# A nanobody against an exposed strand of a DUF4258 protein

An exposed β-strand poses a mixed chemical problem: its backbone offers hydrogen bonds in a fixed geometry, while the side chains around it may be greasy, polar or charged. On this target, a DUF4258 domain-containing protein from a Deltaproteobacteria bacterium, the strand carried a glutamate and lay among helices bearing both hydrophobic and basic residues.

Target sequence: MGAGQLVEINKRLEPDEATKVISDIVRHGGEIVLSRHCRNRMNERNLSMHDLLAVLLNGVVEGSPEYSKEHEQYRYKVTGQTIDSGKATAVTVILNHRSILIVTVY

Starting nanobody (VHH) sequence: QVQLQESGGGLVQPGGSLRLSCTASESSFIKYSMGWYRQISGKERELVARINAGDGRKDYSDSVKGRFTITRDNTKNTVYLQMNSLKRGDTAVYYCNAKETFEPFRISIWGQGTQVTVSS

Predicted complex (target, then binder):
Amino acid sequence: MGAGQLVEINKRLEPDEATKVISDIVRHGGEIVLSRHCRNRMNERNLSMHDLLAVLLNGVVEGSPEYSKEHEQYRYKVTGQTIDSGKATAVTVILNHRSILIVTVY
Amino acid sequence: QVQLQESGGGLVQPGGSLRLSCTASESSFIKYSMGWYRQISGKERELVARINAGDGRKDYSDSVKGRFTITRDNTKNTVYLQMNSLKRGDTAVYYCNAKETFEPFRISIWGQGTQVTVSS
């Protein structure tokens, strides 16, 4: 049971809307695709999968989304707390109504 | 976290064979469901073959049944795709995929792809 509302995946979403869409996809069994850069950055930052999930579930989209020609979609900066109360940002692309891509973390 | 590296692609004539390999960089390879997908130019990425963690159950798309075989070697952290009786329609970039269910979440990791070209 993904989102109860239709999502236009090519449309720029407002931060509050993007926050809800991303957390809904994650919470309801959507696919979380980890890029090679994301995985490398998680290792460099010593971030676990639990940390990433905490950020995606409980974080908020901050700043203005940037359009990515590579992914033909907007990138959303999801910022939240890690398990140990640290802070991290996951740069996230909404691929479709059931899938997100994590481009990098910082 | 696992990194995936594909190899074995190339140019082959119709009717020929190739074996693709995908090696994972992490020793916990055994927990992943592994698969091969392909992207034919101008089309969406599609499943070719998949092999479950644990029970080793294999699933194939109808277009490759009887011609392609997926296998895994957990001691080498490697999944293979044996492609026989290749057709021009098999030309694509082939991607390795690892999936893990981290309840209730679904984590997916992709390789960079290897080109297979079937032409005469």
């Amino acid at each position: 049971m993904g989102a109860g509302q239709l999502v236009e995946i090519n449309k720029r979403l407002e931060p509050d809307e993007a926050t809800k869409v991303i957390s809904d996809i994650v919470r309801h069994g959507g696919e979380i695709v980890l890029s090679r850069h994301c995985r490398n950055r998680m290792n460099e930052r010593n971030l676990s999968m639990h940390d990433l999930l905490a950020v995606l579930l409980n974080g908020v989209v901050e700043g203005s989304p940037e359009y990515s020609k590579e992914h033909e979609q907007y990138r959303y900066k999801v910022t939240g707390q890690t398990i140990d109360s640290g802070k991290a940002t996951a740069v996230t692309v909404i691929l479709n109504h059931r899938s997100i891509l994590i481009v990098t973390v910082y | 976290q696992v990194q995936l590296q594909e190899s074995g692609g190339g140019l082959v004539q119709p009717g020929g064979s190739l074996r693709l390999s995908c090696t994972a960089s992490e020793s916990s390879f055994i927990k992943y469901s592994m698969g091969w997908y392909r992207q034919i130019s101008g089309k969406e990425r599609e499943l070719v073959a998949r092999i479950n963690a644990g029970d080793g159950r294999k699933d194939y798309s109808d277009s490759v049944k009887g011609r392609f075989t997926i296998t895994r070697d957990n001691t080498k952290n490697t999944v293979y795709l044996q492609m026989n009786s290749l057709k021009r329609g098999d030309t694509a970039v082939y991607y390795c995929n690892a999936k893990e269910t981290f309840e209730p979440f679904r984590i997916s990791i992709w390789g960079q792809g290897t080109q297979v070209t079937v032409s005469s």

All interfaces were generated by a model, and their effects on binding were predicted rather than measured. Numbering is sequential along each chain and follows no antibody scheme.

In the starting model, the binder's CDR3 loop paired with the strand, R106 and S108 making backbone hydrogen bonds to target I32, and S108 also to L34. Binder F102, F105 and I107 covered the neighbouring hydrophobic surface, while the binder's N-terminus lay by target R39 and N40. Each design mutated the working design, meaning the best binder so far, and was compared with it.

## The CDR3 loop and the helices beside it

F102H with P104N ranked worse than the start. Binder F102 had rested against target M49, H50 and L53, while P104 had grazed R27 and G29. The variant could not be placed reliably, so its contacts were unknown. Histidine may have been too polar for that surface, but neither mutation was tested alone.

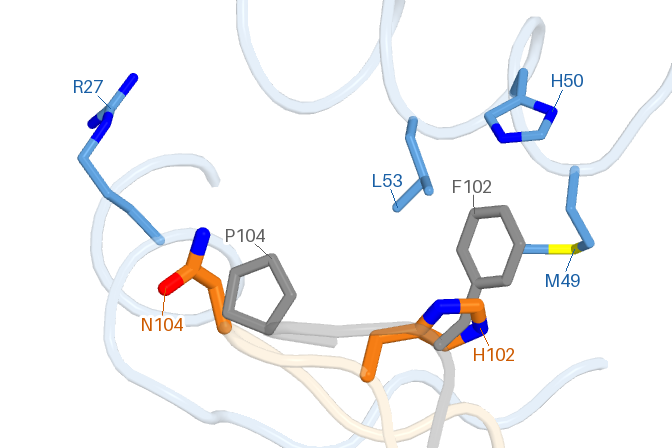
F102H and P104N near target R27, M49, H50 and L53, with old side chains gray, new ones orange and target residues blue. Dashes in these pictures mark polar contacts in a single prediction; the description keeps to bonds found in a majority of the models.

R106Q with S108Y was predicted to weaken binding. Both original residues paired with the target strand, and the serine also hydrogen-bonded to target E31. No dependable model of the new complex emerged, leaving it unclear whether tyrosine's bulk or the loss of arginine was responsible.

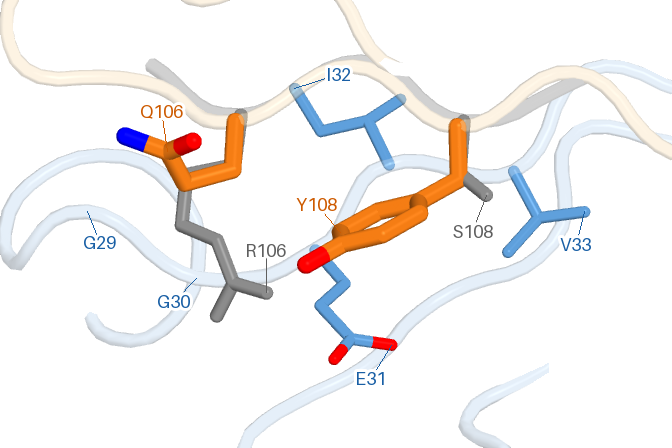
R106Q and S108Y beside target G29 through V33.

P104R ranked better and became the working design. Where proline had only brushed the surface, arginine hydrogen-bonded to the backbone of target R27, and binder E103 gained a hydrogen bond to target H50. Proline restricts backbone geometry, so the benefit could have come from freeing the loop as well as from arginine itself.

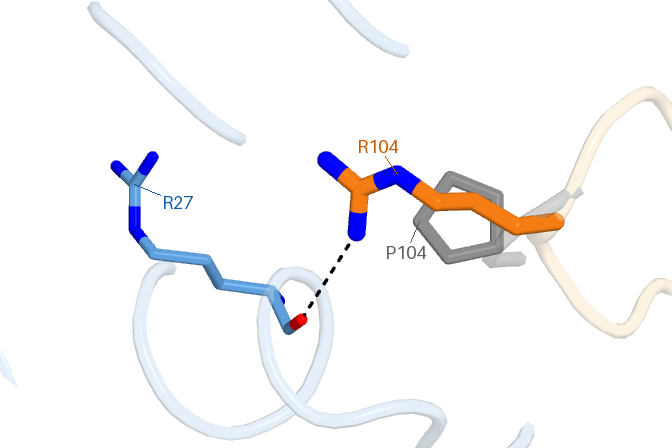
P104R beside target R27.

With F102W and I107V, predicted binding was far weaker. Tryptophan kept target H50 and L53 but lost M49, and the shorter valine lost target I32. The salt bridge from binder K99 to target E31 also disappeared, as did the bond from binder E103 to H50, suggesting that the loop sat less well overall.

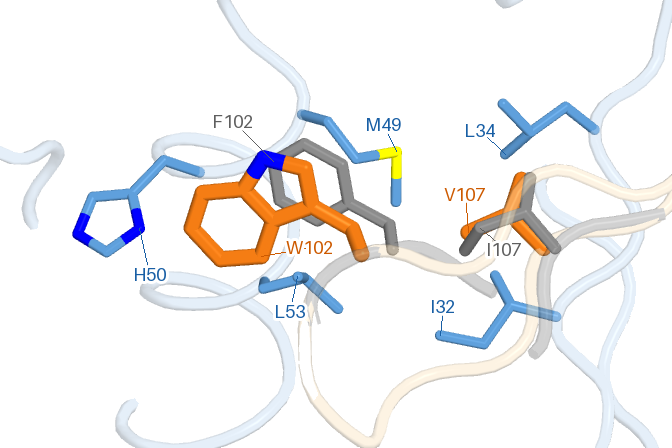
F102W and I107V among target I32, L34, M49, H50 and L53.

A53M, T101L and F105Y together ranked higher, and all were carried forward. Tyrosine covered the same target V26, L53 and L57 as phenylalanine, while binder positions 53 and 101 made no lasting target contact before or after. Elsewhere, binder F29 settled against target M49 and binder E103 against H50. These contacts may have helped, but no single mutation could be credited.

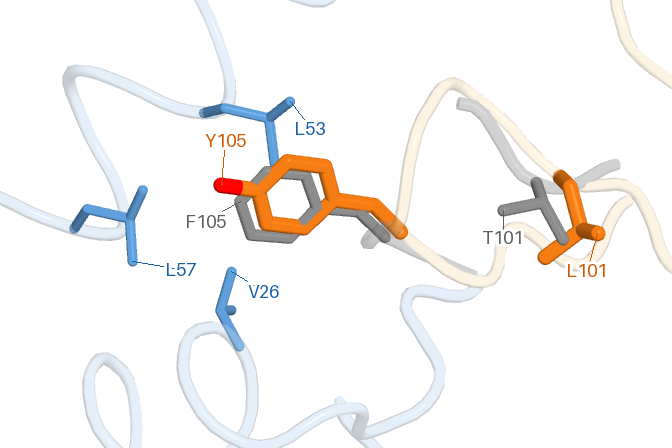
F105Y and T101L, with target V26, L53 and L57.

## The paired strand and its hydrophobic flank

E100L with S108A was predicted to strengthen binding greatly, and both entered the working design. Alanine preserved the backbone pairing and the contact with target E31, though not with V33. Binder position 100 had no steady partner either way, while binder Q1 gained contacts with target R39, M42 and N43. Removing an acid from a loop facing E31 might have helped, as might a less polar residue at 108, but the contacts did not settle it.

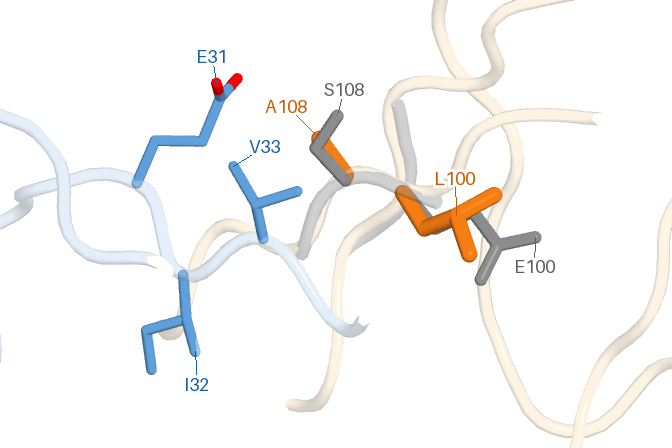
E100L and S108A, with target E31, I32 and V33.

I107V alone left the rank essentially unchanged and was not adopted. Valine retained target L34 but no longer reached I32 or M49. This tolerance suggested that the earlier loss with F102W and I107V owed more to the tryptophan, although the surrounding sequence had since changed.

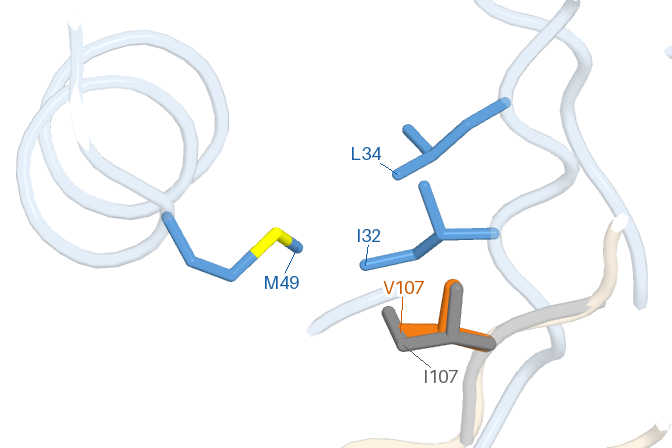
I107V beside target I32, L34 and M49.

The design carrying F102V and R106G ranked far lower. It had no trustworthy bound arrangement. Valine offers less surface than phenylalanine to target M49, H50 and L53, and flexible glycine could have loosened the backbone pairing with target I32. Either effect was plausible.

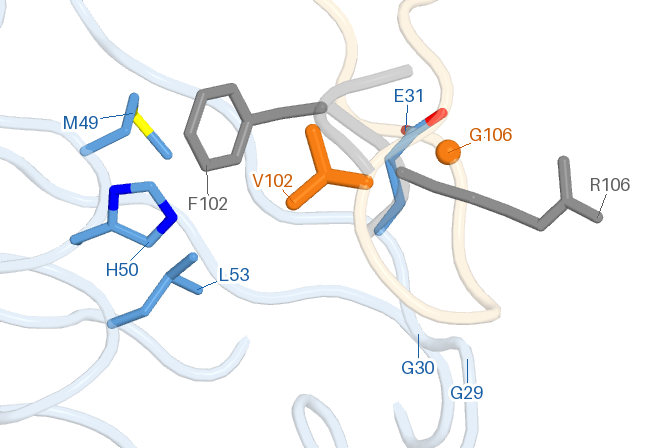
F102V and R106G laid onto the earlier design's pose, near target G29 through E31, M49, H50 and L53.

Predicted binding was weaker after K99R and Y105V. Arginine maintained the salt bridge to target E31, whereas valine touched target I32 and L53 and gave up V26 and L57. Losing the ring's broad coverage seemed the likelier cause, though it was not isolated.

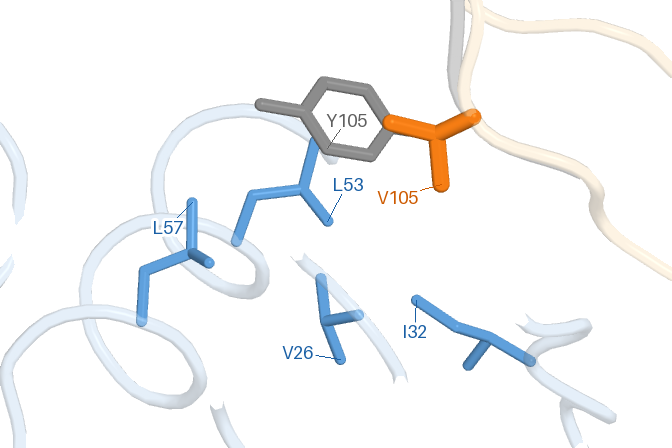
Y105V with target V26, I32, L53 and L57.

Combining E103D, R104D and I107F gave a design that ranked far worse. The original residues had engaged target H50, the R27 backbone and the I32, L34 and M49 patch, respectively, but the variant's position was uncertain. Short aspartates may have failed to reach those partners, or phenylalanine may have crowded the patch.

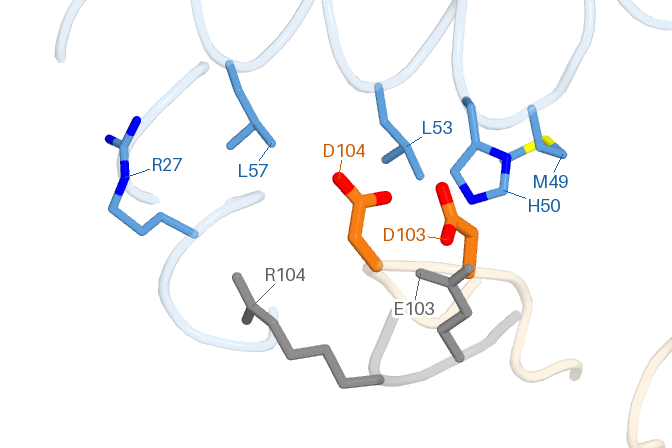
E103D and R104D superimposed on the earlier design's pose, with target R27, M49, H50, L53 and L57.

F102D with I107Y was predicted to weaken binding sharply. Aspartate merely skimmed target H50, leaving M49 and L53, and binder E103 lost its hold on H50. Tyrosine reached target L53 in place of L34. New contacts from binder Q1 and I109 did not compensate, consistent with a high cost for replacing a ring with a charge on hydrophobic surface.

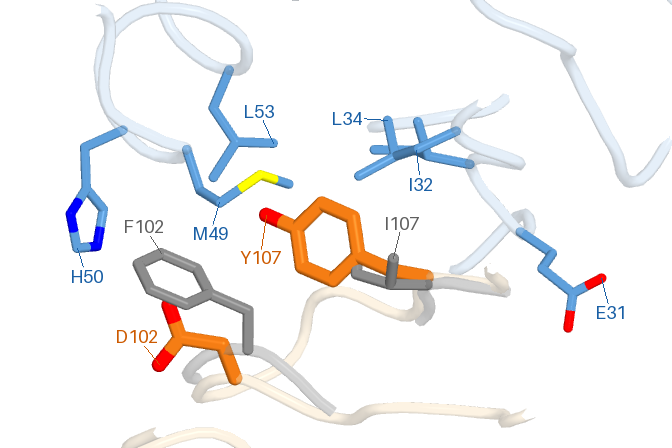
F102D and I107Y among target I32, L34, M49, H50 and L53.

A108L ranked about level with the working design, so alanine stayed. Leucine kept the backbone pairing and added contact with target V33, but binder K99 lost its salt bridge to target E31. The gain and loss may have cancelled, and there was evidently room for more than a methyl group.

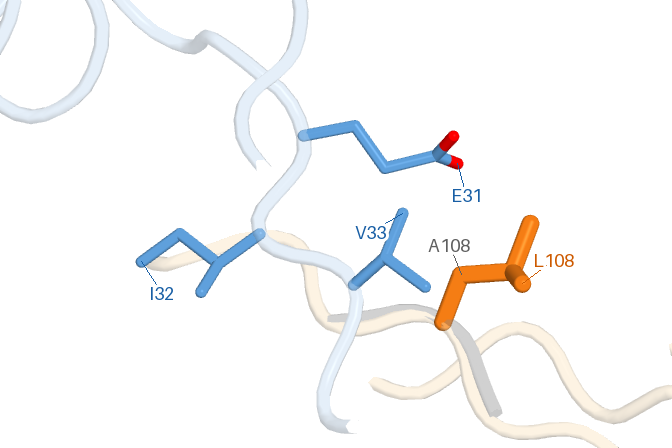
A108L over target E31, I32 and V33.

The reversions M53A, R104P and A108S made predicted binding much weaker. Serine hydrogen-bonded to target E31 again, and binder R106 gained contact with target G29. However, proline lost the bond to target R27, and binder F29 and E103 let go of M49 and H50. Binder position 53 still had no steady contact. The result supported the earlier mutations as a group without apportioning their effects.

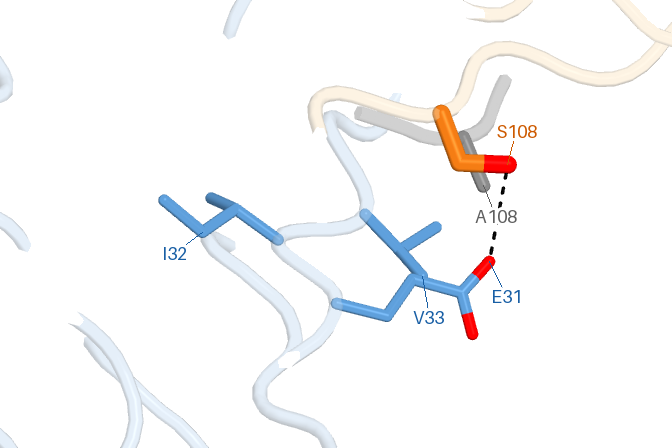
A108S over target E31, I32 and V33.

## Around the rim and along the strand

F102Y, R106T and I109E together ranked far lower. Yet tyrosine kept the ring's contacts and added a hydrogen bond to target H50, threonine kept the backbone pairing, and glutamate formed a salt bridge with target R39, where isoleucine had rested. Binder Q1 lost its bond to target N43, and binder E103 sat less snugly against H50. Polar groups must shed water to bind, and the new bonds may not have repaid that cost.

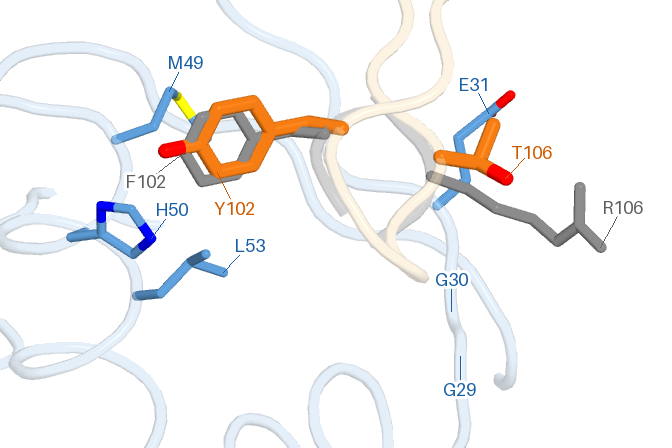
F102Y and R106T near target G29 through E31, M49, H50 and L53.

S28D, S33L and K58T made no appreciable difference to predicted binding and were not kept. These binder positions in CDR1 and CDR2 lacked persistent target contacts in either form, which probably explained their tolerance.

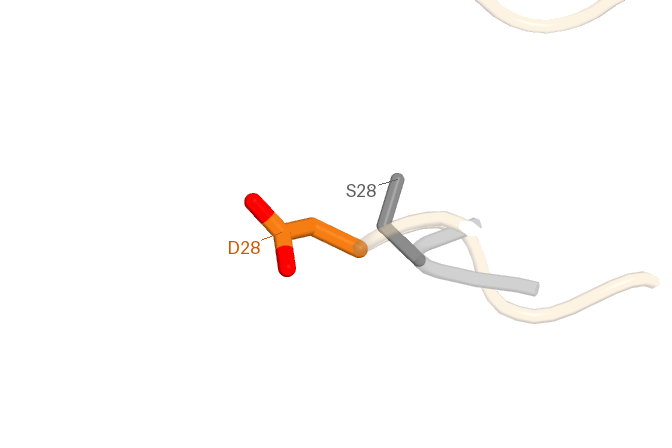
S28D, with no target residue near enough to be drawn.

On its own, A108E ranked far worse. Alanine had lain against target E31, and the glutamate variant could not be modelled in a convincing position. Because leucine had fitted here, repulsion between the acids was a better explanation than size.

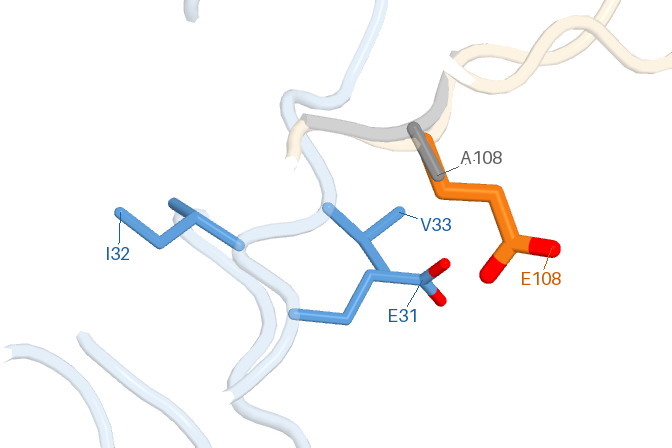
A108E laid onto the earlier design's pose, beside target E31, I32 and V33.

F29L, R104N and I109Q were predicted to weaken binding substantially. Leucine lost the contact with target M49, and asparagine lost the bond to target R27. Glutamine lay against target L34 as well as R39, but binder Q1 no longer bonded to target N43. Several losses around the rim may have added up.

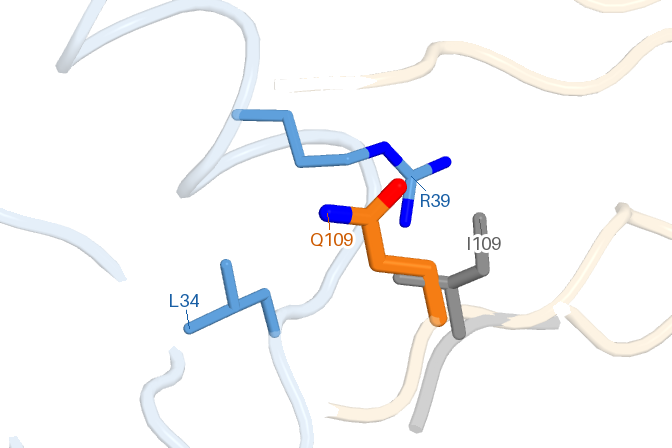
I109Q beside target L34 and R39.

With R104L and R106K, the rank held about steady, and the working design was retained. Lysine preserved the bond to target I32, as expected of a backbone interaction. Leucine gave up the bond to target R27 at no evident net cost, suggesting that P104R had helped at least partly by removing proline.

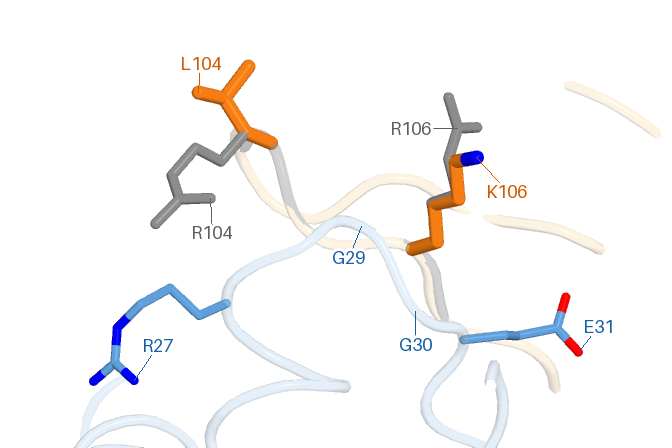
R104L and R106K near target R27, G29, G30 and E31.

## The interface as a whole

The best design carried A53M, E100L, T101L, P104R, F105Y and S108A. It ranked far better than the start, and its interface was predicted with confidence.

Final sequence: QVQLQESGGGLVQPGGSLRLSCTASESSFIKYSMGWYRQISGKERELVARINMGDGRKDYSDSVKGRFTITRDNTKNTVYLQMNSLKRGDTAVYYCNAKLLFERYRIAIWGQGTQVTVSS

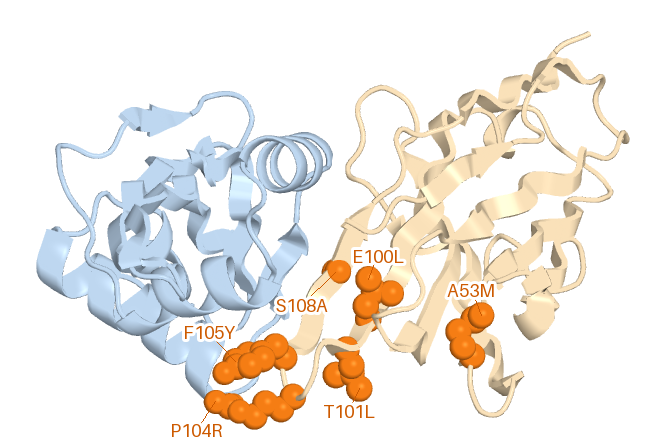
The final complex, with the target pale blue, the binder pale orange and side chains that differ from the start as orange spheres.

The predictions favored a CDR3 whose backbone at 106 and 108 paired with target I32 and L34, with hydrophobic side chains alongside. Phenylalanine at binder 102 suited target M49, H50 and L53, and an aromatic ring at 105 spanned V26, L53 and L57. Binder 107 accepted isoleucine or valine, 108 alanine or leucine, 104 arginine or leucine, and 106 arginine or lysine. Around this core, the favored design set binder K99 by target E31, E103 by H50, F29 on M49, and I109 and the N-terminus by R39.

The clearest thing to avoid was glutamate at binder 108, facing target E31, and proline at 104 was less favorable than arginine. Replacing F102, shrinking 105, putting a ring at 107 or making 109 polar also accompanied weaker predicted binding, though always alongside other mutations. An added hydrogen bond or salt bridge was no guarantee of a gain: the predictions favored keeping the strand paired and the hydrophobic surface beside it covered.